The target is a UBX domain-containing protein from Neoptera, possibly a single domain of it: MWSFETGVAETPTYFSLLLRVELNFNQTLRQQQDQAYLESLRADQEKERRRCEERERREGEARQQREKELEEQYHREEIQRQKIEYQKRIPDEPPSDHPEAVQIVIKLPNGMRLERRFLQSHSLEAVFYYVFCHPASPDTFEIATNFPKRVLNCAPQEGSHIQSLKEAGLRCREVLFVYDLEA

The starting binder is a nanobody, numbered sequentially along its chain: QVQLVESGGGLVQAGGSLRLSCAASGLTIRYYNLGWFRQAPGKEREFVAAIYWNGKTYYADSVKGRFTISRDNSKNTQYLQMNSLKPEDTAVYYCAAVFAGNPRRPEQMSYWGQGTQVTVSS

Computed backbone of the complex, before any changes:
Amino acid sequence: MWSFETGVAETPTYFSLLLRVELNFNQTLRQQQDQAYLESLRADQEKERRRCEERERREGEARQQREKELEEQYHREEIQRQKIEYQKRIPDEPPSDHPEAVQIVIKLPNGMRLERRFLQSHSLEAVFYYVFCHPASPDTFEIATNFPKRVLNCAPQEGSHIQSLKEAGLRCREVLFVYDLEA
Amino acid sequence: QVQLVESGGGLVQAGGSLRLSCAASGLTIRYYNLGWFRQAPGKEREFVAAIYWNGKTYYADSVKGRFTISRDNSKNTQYLQMNSLKPEDTAVYYCAAVFAGNPRRPEQMSYWGQGTQVTVSS
């Protein structure tokens, strides 16, 4: 650092004032440039933070959607597996002239009508399996008579006896209704 | 062998909260429609709440807005959050499961838990 070792005789009025004004101007300009740079840097950092937050939110939403789709796929696959298994439990349709045959007409929620004969001695589970296996049936349903409405206890139950068609009062020709429980 | 085991019951003051849990073993709850039922002394078992495999929920009118059913498939467990409890909520609470049948009807459930007592004092 140079010190003015010999007594500096400056011209303190005019040139000193001009130098101080120029130095103050230059310092002010540099401060304004530094502040503008810092504000731009802060703006860039905030913009990048906003982009990162948005990316994380989008990635989280995408993960949730993929998980939901996978759960739906698992359920569809399990439903198909169960339809294959339950198809084996549907008894053969008896001849139309069998003395214990009951003609069952099943009305699905979409307006479709199914018809199949069962024996009076068959378990109501047979009717449940038949409806469950049909492609147009809802995934979750109940089966009921009409006039009056009586929900049939036909779903498989552990440790419980399921009524036969005869025990449930189903006779020569019956009309049953399938209700979609998810609608 | 399928087992449903309820937990979280107990004694609580009116206005309080309890959360019931129902842990399943021997079945994968992901594929089932699930429900909670309750039975007060001298009364028939009544529907409380159901959650379908697709996440849709149903509640008895007497508990709407106060109770919330949920499930955690990864833990194979369903839950019943009970808020703003009233003395008339006092009962044994049962969880249950059915595949494809109506989870709002006790006579259609395939599997039942042993029950947990909930008592709400005034």

All structures and outcomes here come from computation, not from experiment.

## Mutant 1: R30K and F99W

In the R30K/F99W variant, the predicted bond with the target is weaker than in the starting design, which remains the incumbent. The binder's R30, in CDR1, originally forms a salt bridge with target E71 and leans on Y74, while its F99, in CDR3, sits against target E78, I79, Q82 and F132. The mutant cannot be placed reliably. Lysine's shorter reach or tryptophan's bulk could be responsible.

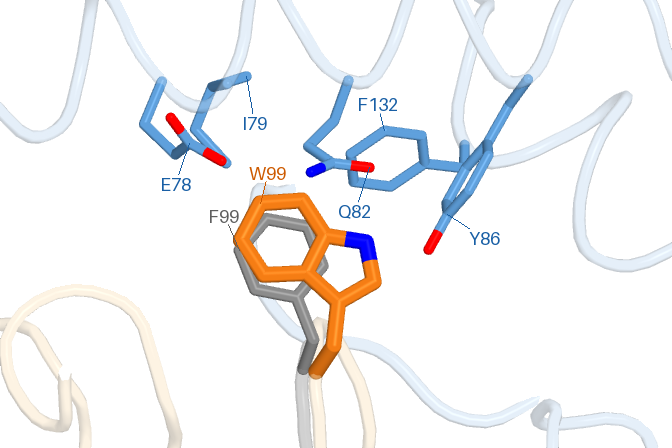
F99W laid onto the earlier design's pose, with the old side chain gray, the new one orange, and target E78, I79, Q82, Y86 and F132 blue. In every panel, a dashed line is a polar contact in that particular model; the text follows the consensus of the predictions, so the two can differ.

## Mutant 2: Y52R and R105N

The binder is modified through Y52R and R105N, and its predicted affinity falls. In the incumbent, Y52 of CDR2 lies against target T140, L181 and E182, and R105 of CDR3 pairs with target E142 and touches V151. No dependable structure emerges for the mutant. It gives up both an aromatic surface and a salt-bridging group, and either loss could matter.

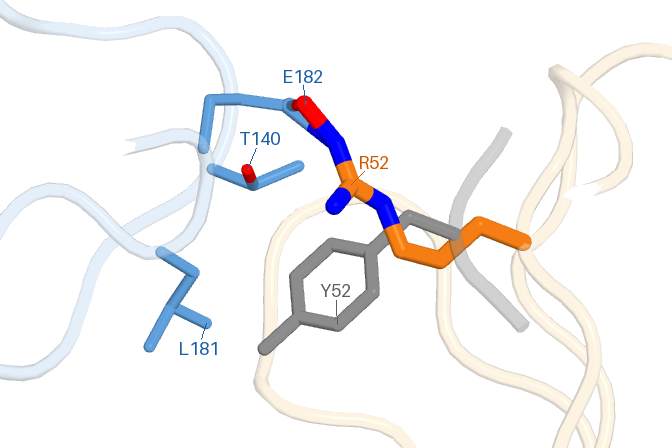
Y52R beside target T140, L181 and E182.

## Mutant 3: R105K

Carrying R105K, the binder forms a modelled interaction that is weaker than the incumbent's. Lysine keeps the positive charge facing target E142, so charge alone seems insufficient. The mutant's position is uncertain, but arginine's longer reach and flat, branched tip may be needed to engage E142 while resting on target V151.

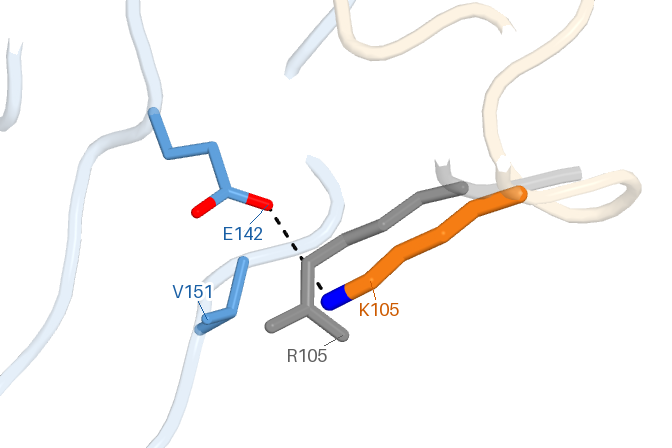
R105K with target E142 and V151.

## Mutant 4: Y31F and Y52F

Together, Y31F and Y52F make predicted binding stronger, and this mutant becomes the incumbent. Each change removes a hydroxyl and keeps the ring. Binder F31, in CDR1, still meets target Y74 and E78. Binder F52 still meets target T140, L181 and E182, although the hydrogen bond to the L181 backbone is gone.

The contacts do not explain the gain. Phenylalanine may be cheaper to pull out of water, but neither change is tested alone.

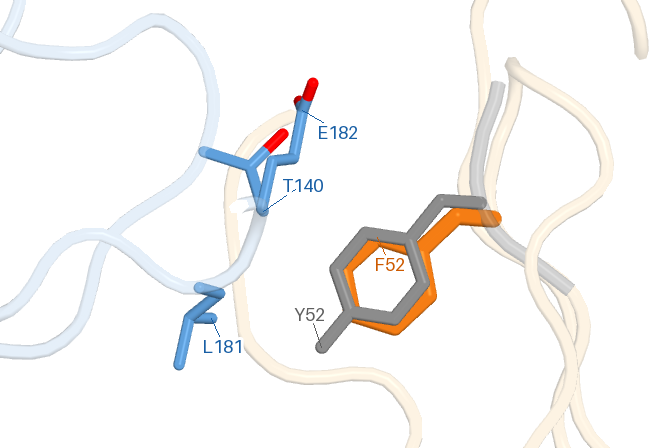
Y52F against target T140, L181 and E182.

## Mutant 5: K56R

In the K56R variant, the computed bond is about as strong as in the incumbent, so the change is not kept. K56, in the binder's CDR2, only grazes target E182 and A183. Arginine adds a hydrogen bond to the E182 backbone, which may be worth little more than the bonds to water it replaces.

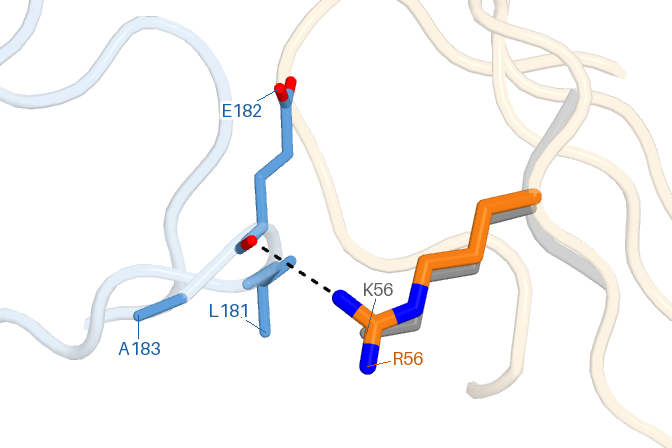
K56R near target L181, E182 and A183.

## Mutant 6: N54G and F99Y

With N54G and F99Y introduced, the binder's predicted affinity falls sharply. Its N54, in CDR2, has only a marginal contact with target E182, whereas its F99 nestles among target E78, I79, Q82, Y86 and F132. The mutant yields no trustworthy arrangement. A hydroxyl may fit poorly in that partly hydrophobic site, though glycine could also loosen CDR2.

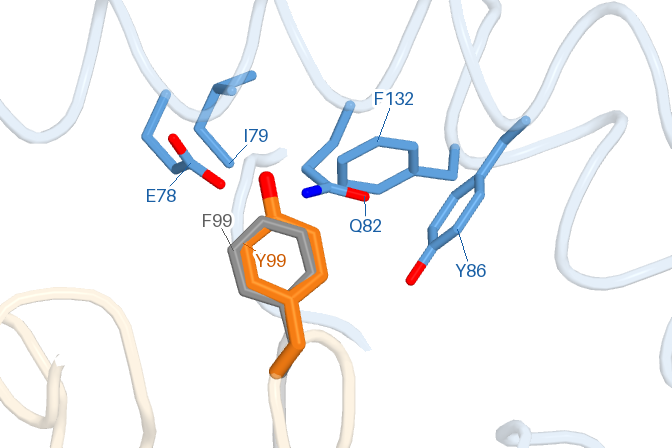
F99Y laid onto the earlier design's pose, among target E78, I79, Q82, Y86 and F132.

## Mutant 7: F99S

Carrying F99S, the binder is predicted to interact far more weakly than the incumbent does. This single change shows that binder position 99 matters in its own right. No clear binding mode is found, probably because small, polar serine cannot cover target I79 and F132 as the ring does.

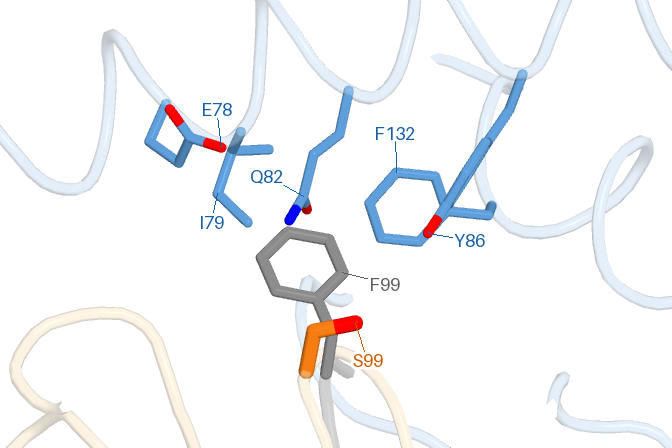
F99S with target E78, I79, Q82, Y86 and F132.

## Mutant 8: G101W

G101W makes modelled binding far weaker. G101, in the binder's CDR3, just brushes target T140, F141 and L181, but light contact need not mean spare room. The mutant has no settled placement. Tryptophan may collide with the target, or the loop may need a backbone shape that glycine adopts easily.

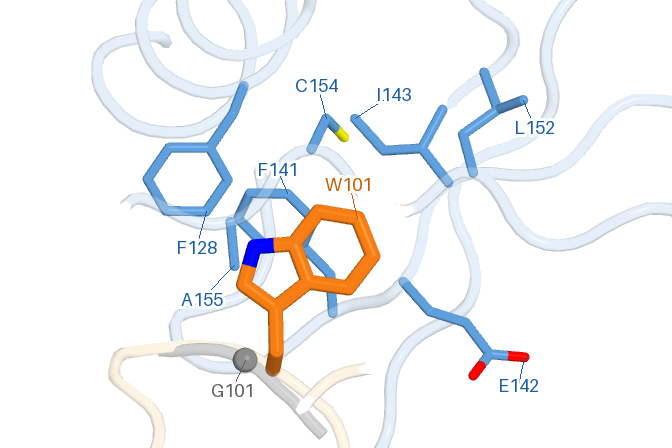
G101W amid target F128, F141, E142, I143, L152, C154 and A155.

## Mutant 9: F52N and A100G

In the F52N/A100G variant, the predicted bond is far weaker than in the incumbent. Binder F52 normally covers target T140, L181 and E182. Binder A100, in CDR3, touches target F132 and shares a backbone hydrogen bond with F141. The new contacts cannot be determined, but both changes strip away nonpolar surface, and glycine may also make that backbone pairing harder to hold.

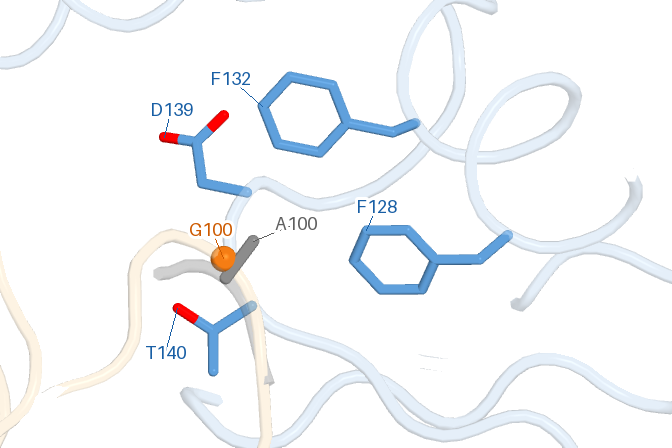
A100G near target F128, F132, D139 and T140.

## Mutant 10: F99V and Y111L

The binder is altered through F99V and Y111L, and its computed affinity drops steeply. Both CDR3 rings are lost, one from the site around target I79 and F132 and the other from against target E158, and no reliable complex results. Valine is hydrophobic but may be too short to fill the site. Its effect cannot be separated from that of Y111L.

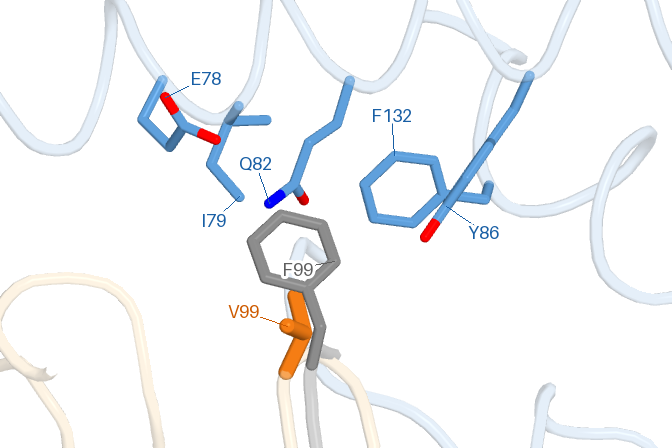
F99V facing target E78, I79, Q82, Y86 and F132.

## Mutant 11: E107S

Carrying E107S, the binder forms a stronger predicted interaction than the incumbent and takes its place. Binder E107, in CDR3, rests against target N153, while its backbone hydrogen-bonds to target Q157. Serine keeps that backbone bond and adds a hydrogen bond to N153. Its short side chain apparently puts a polar group at a more useful distance, and shedding a negative charge near an acidic stretch of the target may help too.

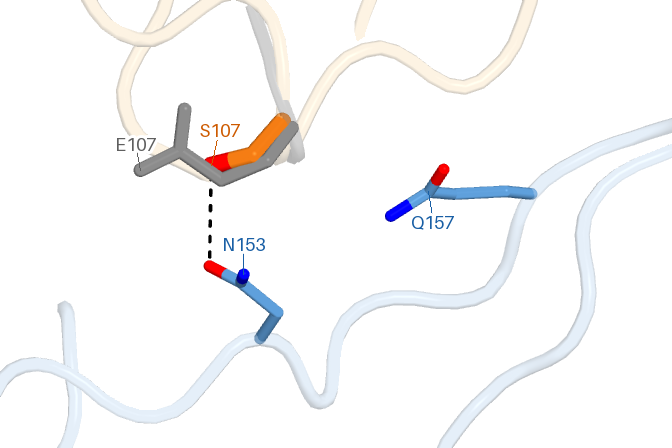
E107S with target N153 and Q157.

## Mutant 12: N33L and A100M

N33L and A100M together make predicted binding weaker. Binder L33, in CDR1, presses on target T140, which asparagine hardly reaches. Binder M100 spreads over target Y86, F128, F132 and P156, but loses alanine's backbone bond with F141.

The effects travel. Binder F99 parts from target Y86 and F132, and binder Q108 loses its bond to the target's L152 backbone. Binder Y58, R104 and Y111 gain hydrogen bonds to target E182, L181 and E158, respectively, evidently without compensating. Methionine may be crowding out better contacts, although N33L could share the blame.

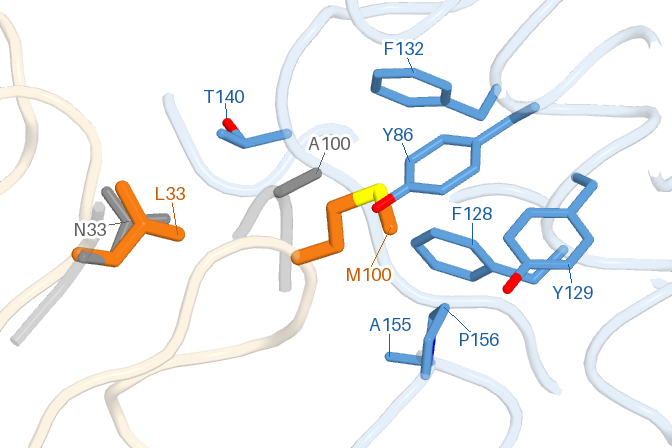
A100M and N33L with target Y86, F128, F132, T140 and P156.

## Mutant 13: F99L and Q108Y

In the F99L/Q108Y variant, the modelled bond is stronger than in the incumbent, and both changes are carried forward. Binder Q108, in CDR3, offers only a hydrogen bond to the target's L152 backbone. Tyrosine retains it, bonds to the I143 backbone as well, and lies against target F128, E142, V151 and A155. Binder L99 keeps target I79, Q82 and F132 while releasing E78 and Y86.

Elsewhere, binder N33 and P106 gain hydrogen bonds to target T140 and Q157, respectively, and binder S107 settles against target N153. Tyrosine's blend of packing and polar bonding is a plausible source of the gain, but leucine may contribute or merely be tolerated.

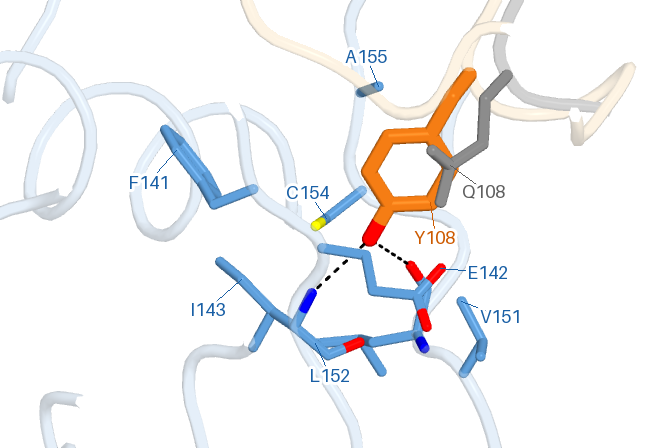
Q108Y among target F141, E142, I143, V151, L152, C154 and A155.

## Mutant 14: K56R and S107E

The binder is modified through K56R and S107E, and its expected affinity falls. Its K56 now already bonds to the target's E182 backbone, and arginine adds packing there and a bond to the L181 backbone. Glutamate at binder position 107 forfeits the hydrogen bond to target N153, and binder P106 loses its bond to target Q157. Since K56R is roughly neutral in mutant 5 and S107E reverses mutant 11, glutamate is the likelier cause.

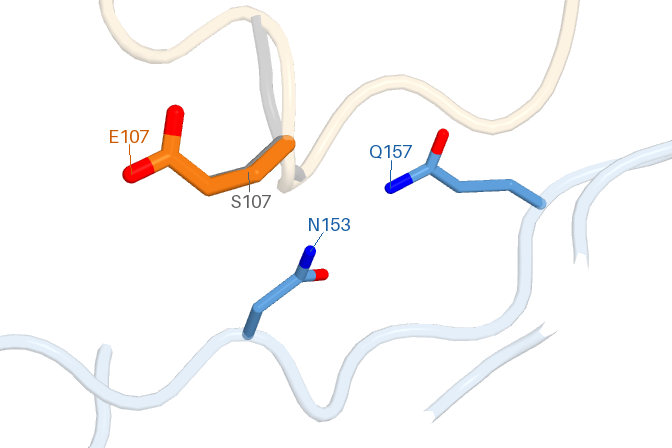
S107E beside target N153 and Q157.

## Mutant 15: S110R and Y111R

Carrying S110R and Y111R, the binder forms a computed interaction far weaker than the incumbent's. Its S110, in CDR3, hydrogen-bonds to the backbones of target P156 and E158, and its Y111 lies against E158. Arginines might seem suited to a nearby glutamate, yet the mutant finds no convincing fit. This stretch probably depends more on close backbone pairing and shape than on charge.

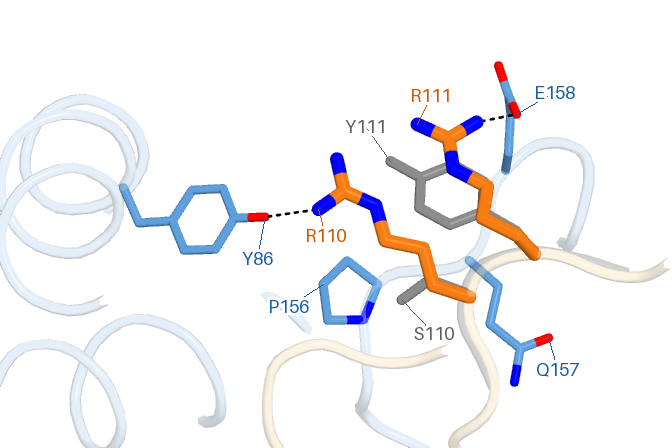
S110R and Y111R near target Y86, P156, Q157 and E158.

## Mutant 16: R105N and S107E

R105N and S107E make predicted binding far weaker. Binder N105 scarcely reaches target E142 and V151, so arginine's salt bridge and packing disappear. Binder E107 again lacks the hydrogen bond to target N153, and the bond from binder P106 to target Q157 goes too. The fall exceeds that of mutant 14, which shares S107E, suggesting that losing R105 carries its own cost.

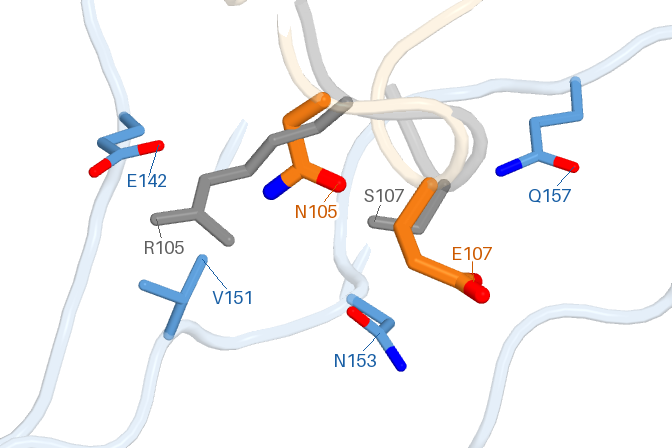
S107E and R105N with target E142, V151, N153 and Q157.

## Mutant 17: P106A

In the P106A variant, the predicted bond is about as strong as in the incumbent, which stays. The backbone of binder P106, in CDR3, hydrogen-bonds to target Q157, whereas alanine only skims that residue. Neither the proline ring nor this bond seems essential, so the bond's loss probably explains little in mutants 14 and 16.

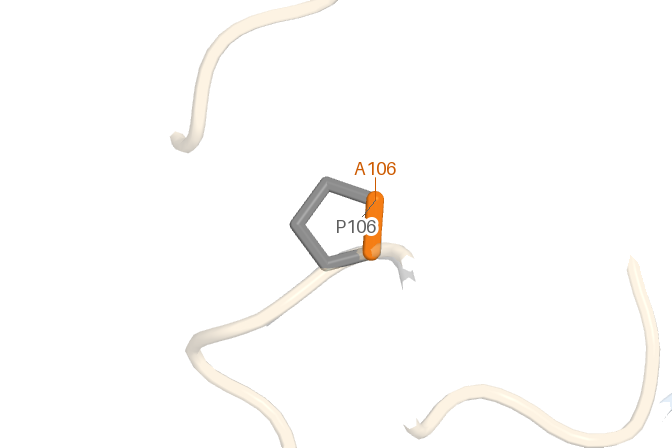
P106A, with no target residue near enough to be drawn.

## Mutant 18: Y108E

The binder is changed through Y108E, and its modelled affinity falls steeply. Glutamate keeps contact with target A155 but loses the packing on F128, E142 and V151 and the bonds to the I143 and L152 backbones. Binder P106 also lets go of target Q157. The new negative charge sits close to target E142, so repulsion probably compounds the loss of the ring.

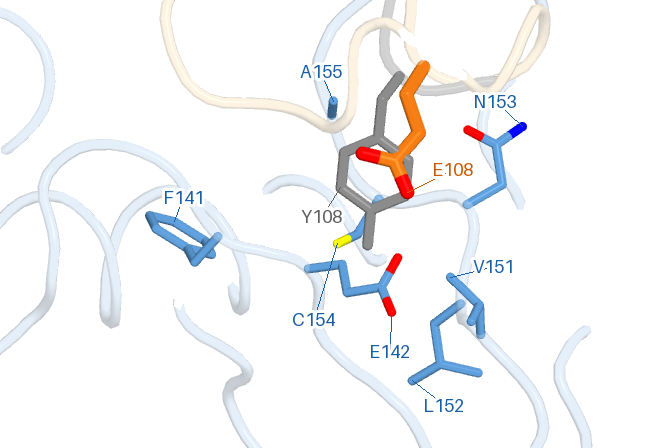
Y108E among target F141, E142, V151, L152, N153, C154 and A155.

## The final design and what the target favors

The best design is mutant 13, carrying Y31F, Y52F, F99L, E107S and Q108Y: QVQLVESGGGLVQAGGSLRLSCAASGLTIRFYNLGWFRQAPGKEREFVAAIFWNGKTYYADSVKGRFTISRDNSKNTQYLQMNSLKPEDTAVYYCAAVLAGNPRRPSYMSYWGQGTQVTVSS

It is predicted to bind far better than the starting nanobody, with moderate confidence in the modelled interface.

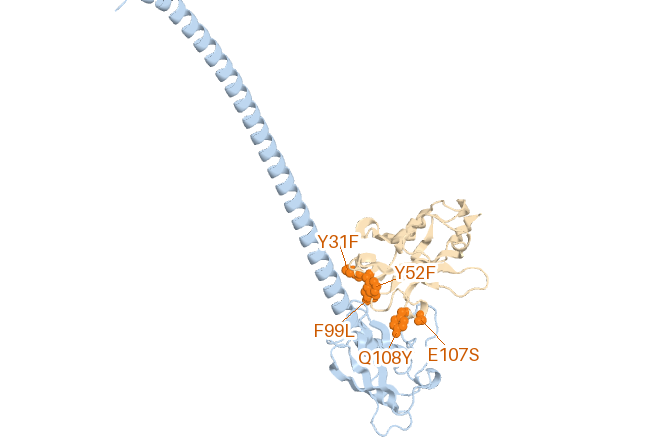
The whole final complex, with the target pale blue, the binder pale orange and the side chains that differ from the start as orange spheres.

The predictions favor an interface carried largely by CDR3. At binder position 99 they favor leucine or phenylalanine against target I79 and F132. Serine fares badly there, as do valine, tyrosine and tryptophan, though these three appear only alongside other changes. They also favor arginine at 105 to pair with target E142, serine at 107 to bond with target N153, and tyrosine at 108 to combine packing with bonds to the target backbone.

Around these, the predictions support keeping binder G101 and, on the evidence of paired changes, small A100 and S110 for backbone pairing and aromatic Y111. In CDR1 and CDR2 they favor phenylalanines at 31 and 52, taken together. Binder R30 and W53 add contacts with target E71 and E182, respectively, but their individual worth is untested. Binder position 56 tolerates arginine, and 106 tolerates alanine.

The predictions disfavor glutamate at binder positions 107 and 108, a shorter side chain at 105 even when it keeps the charge, and bulk at 101 and probably 100, where the loop runs close to the target's backbone.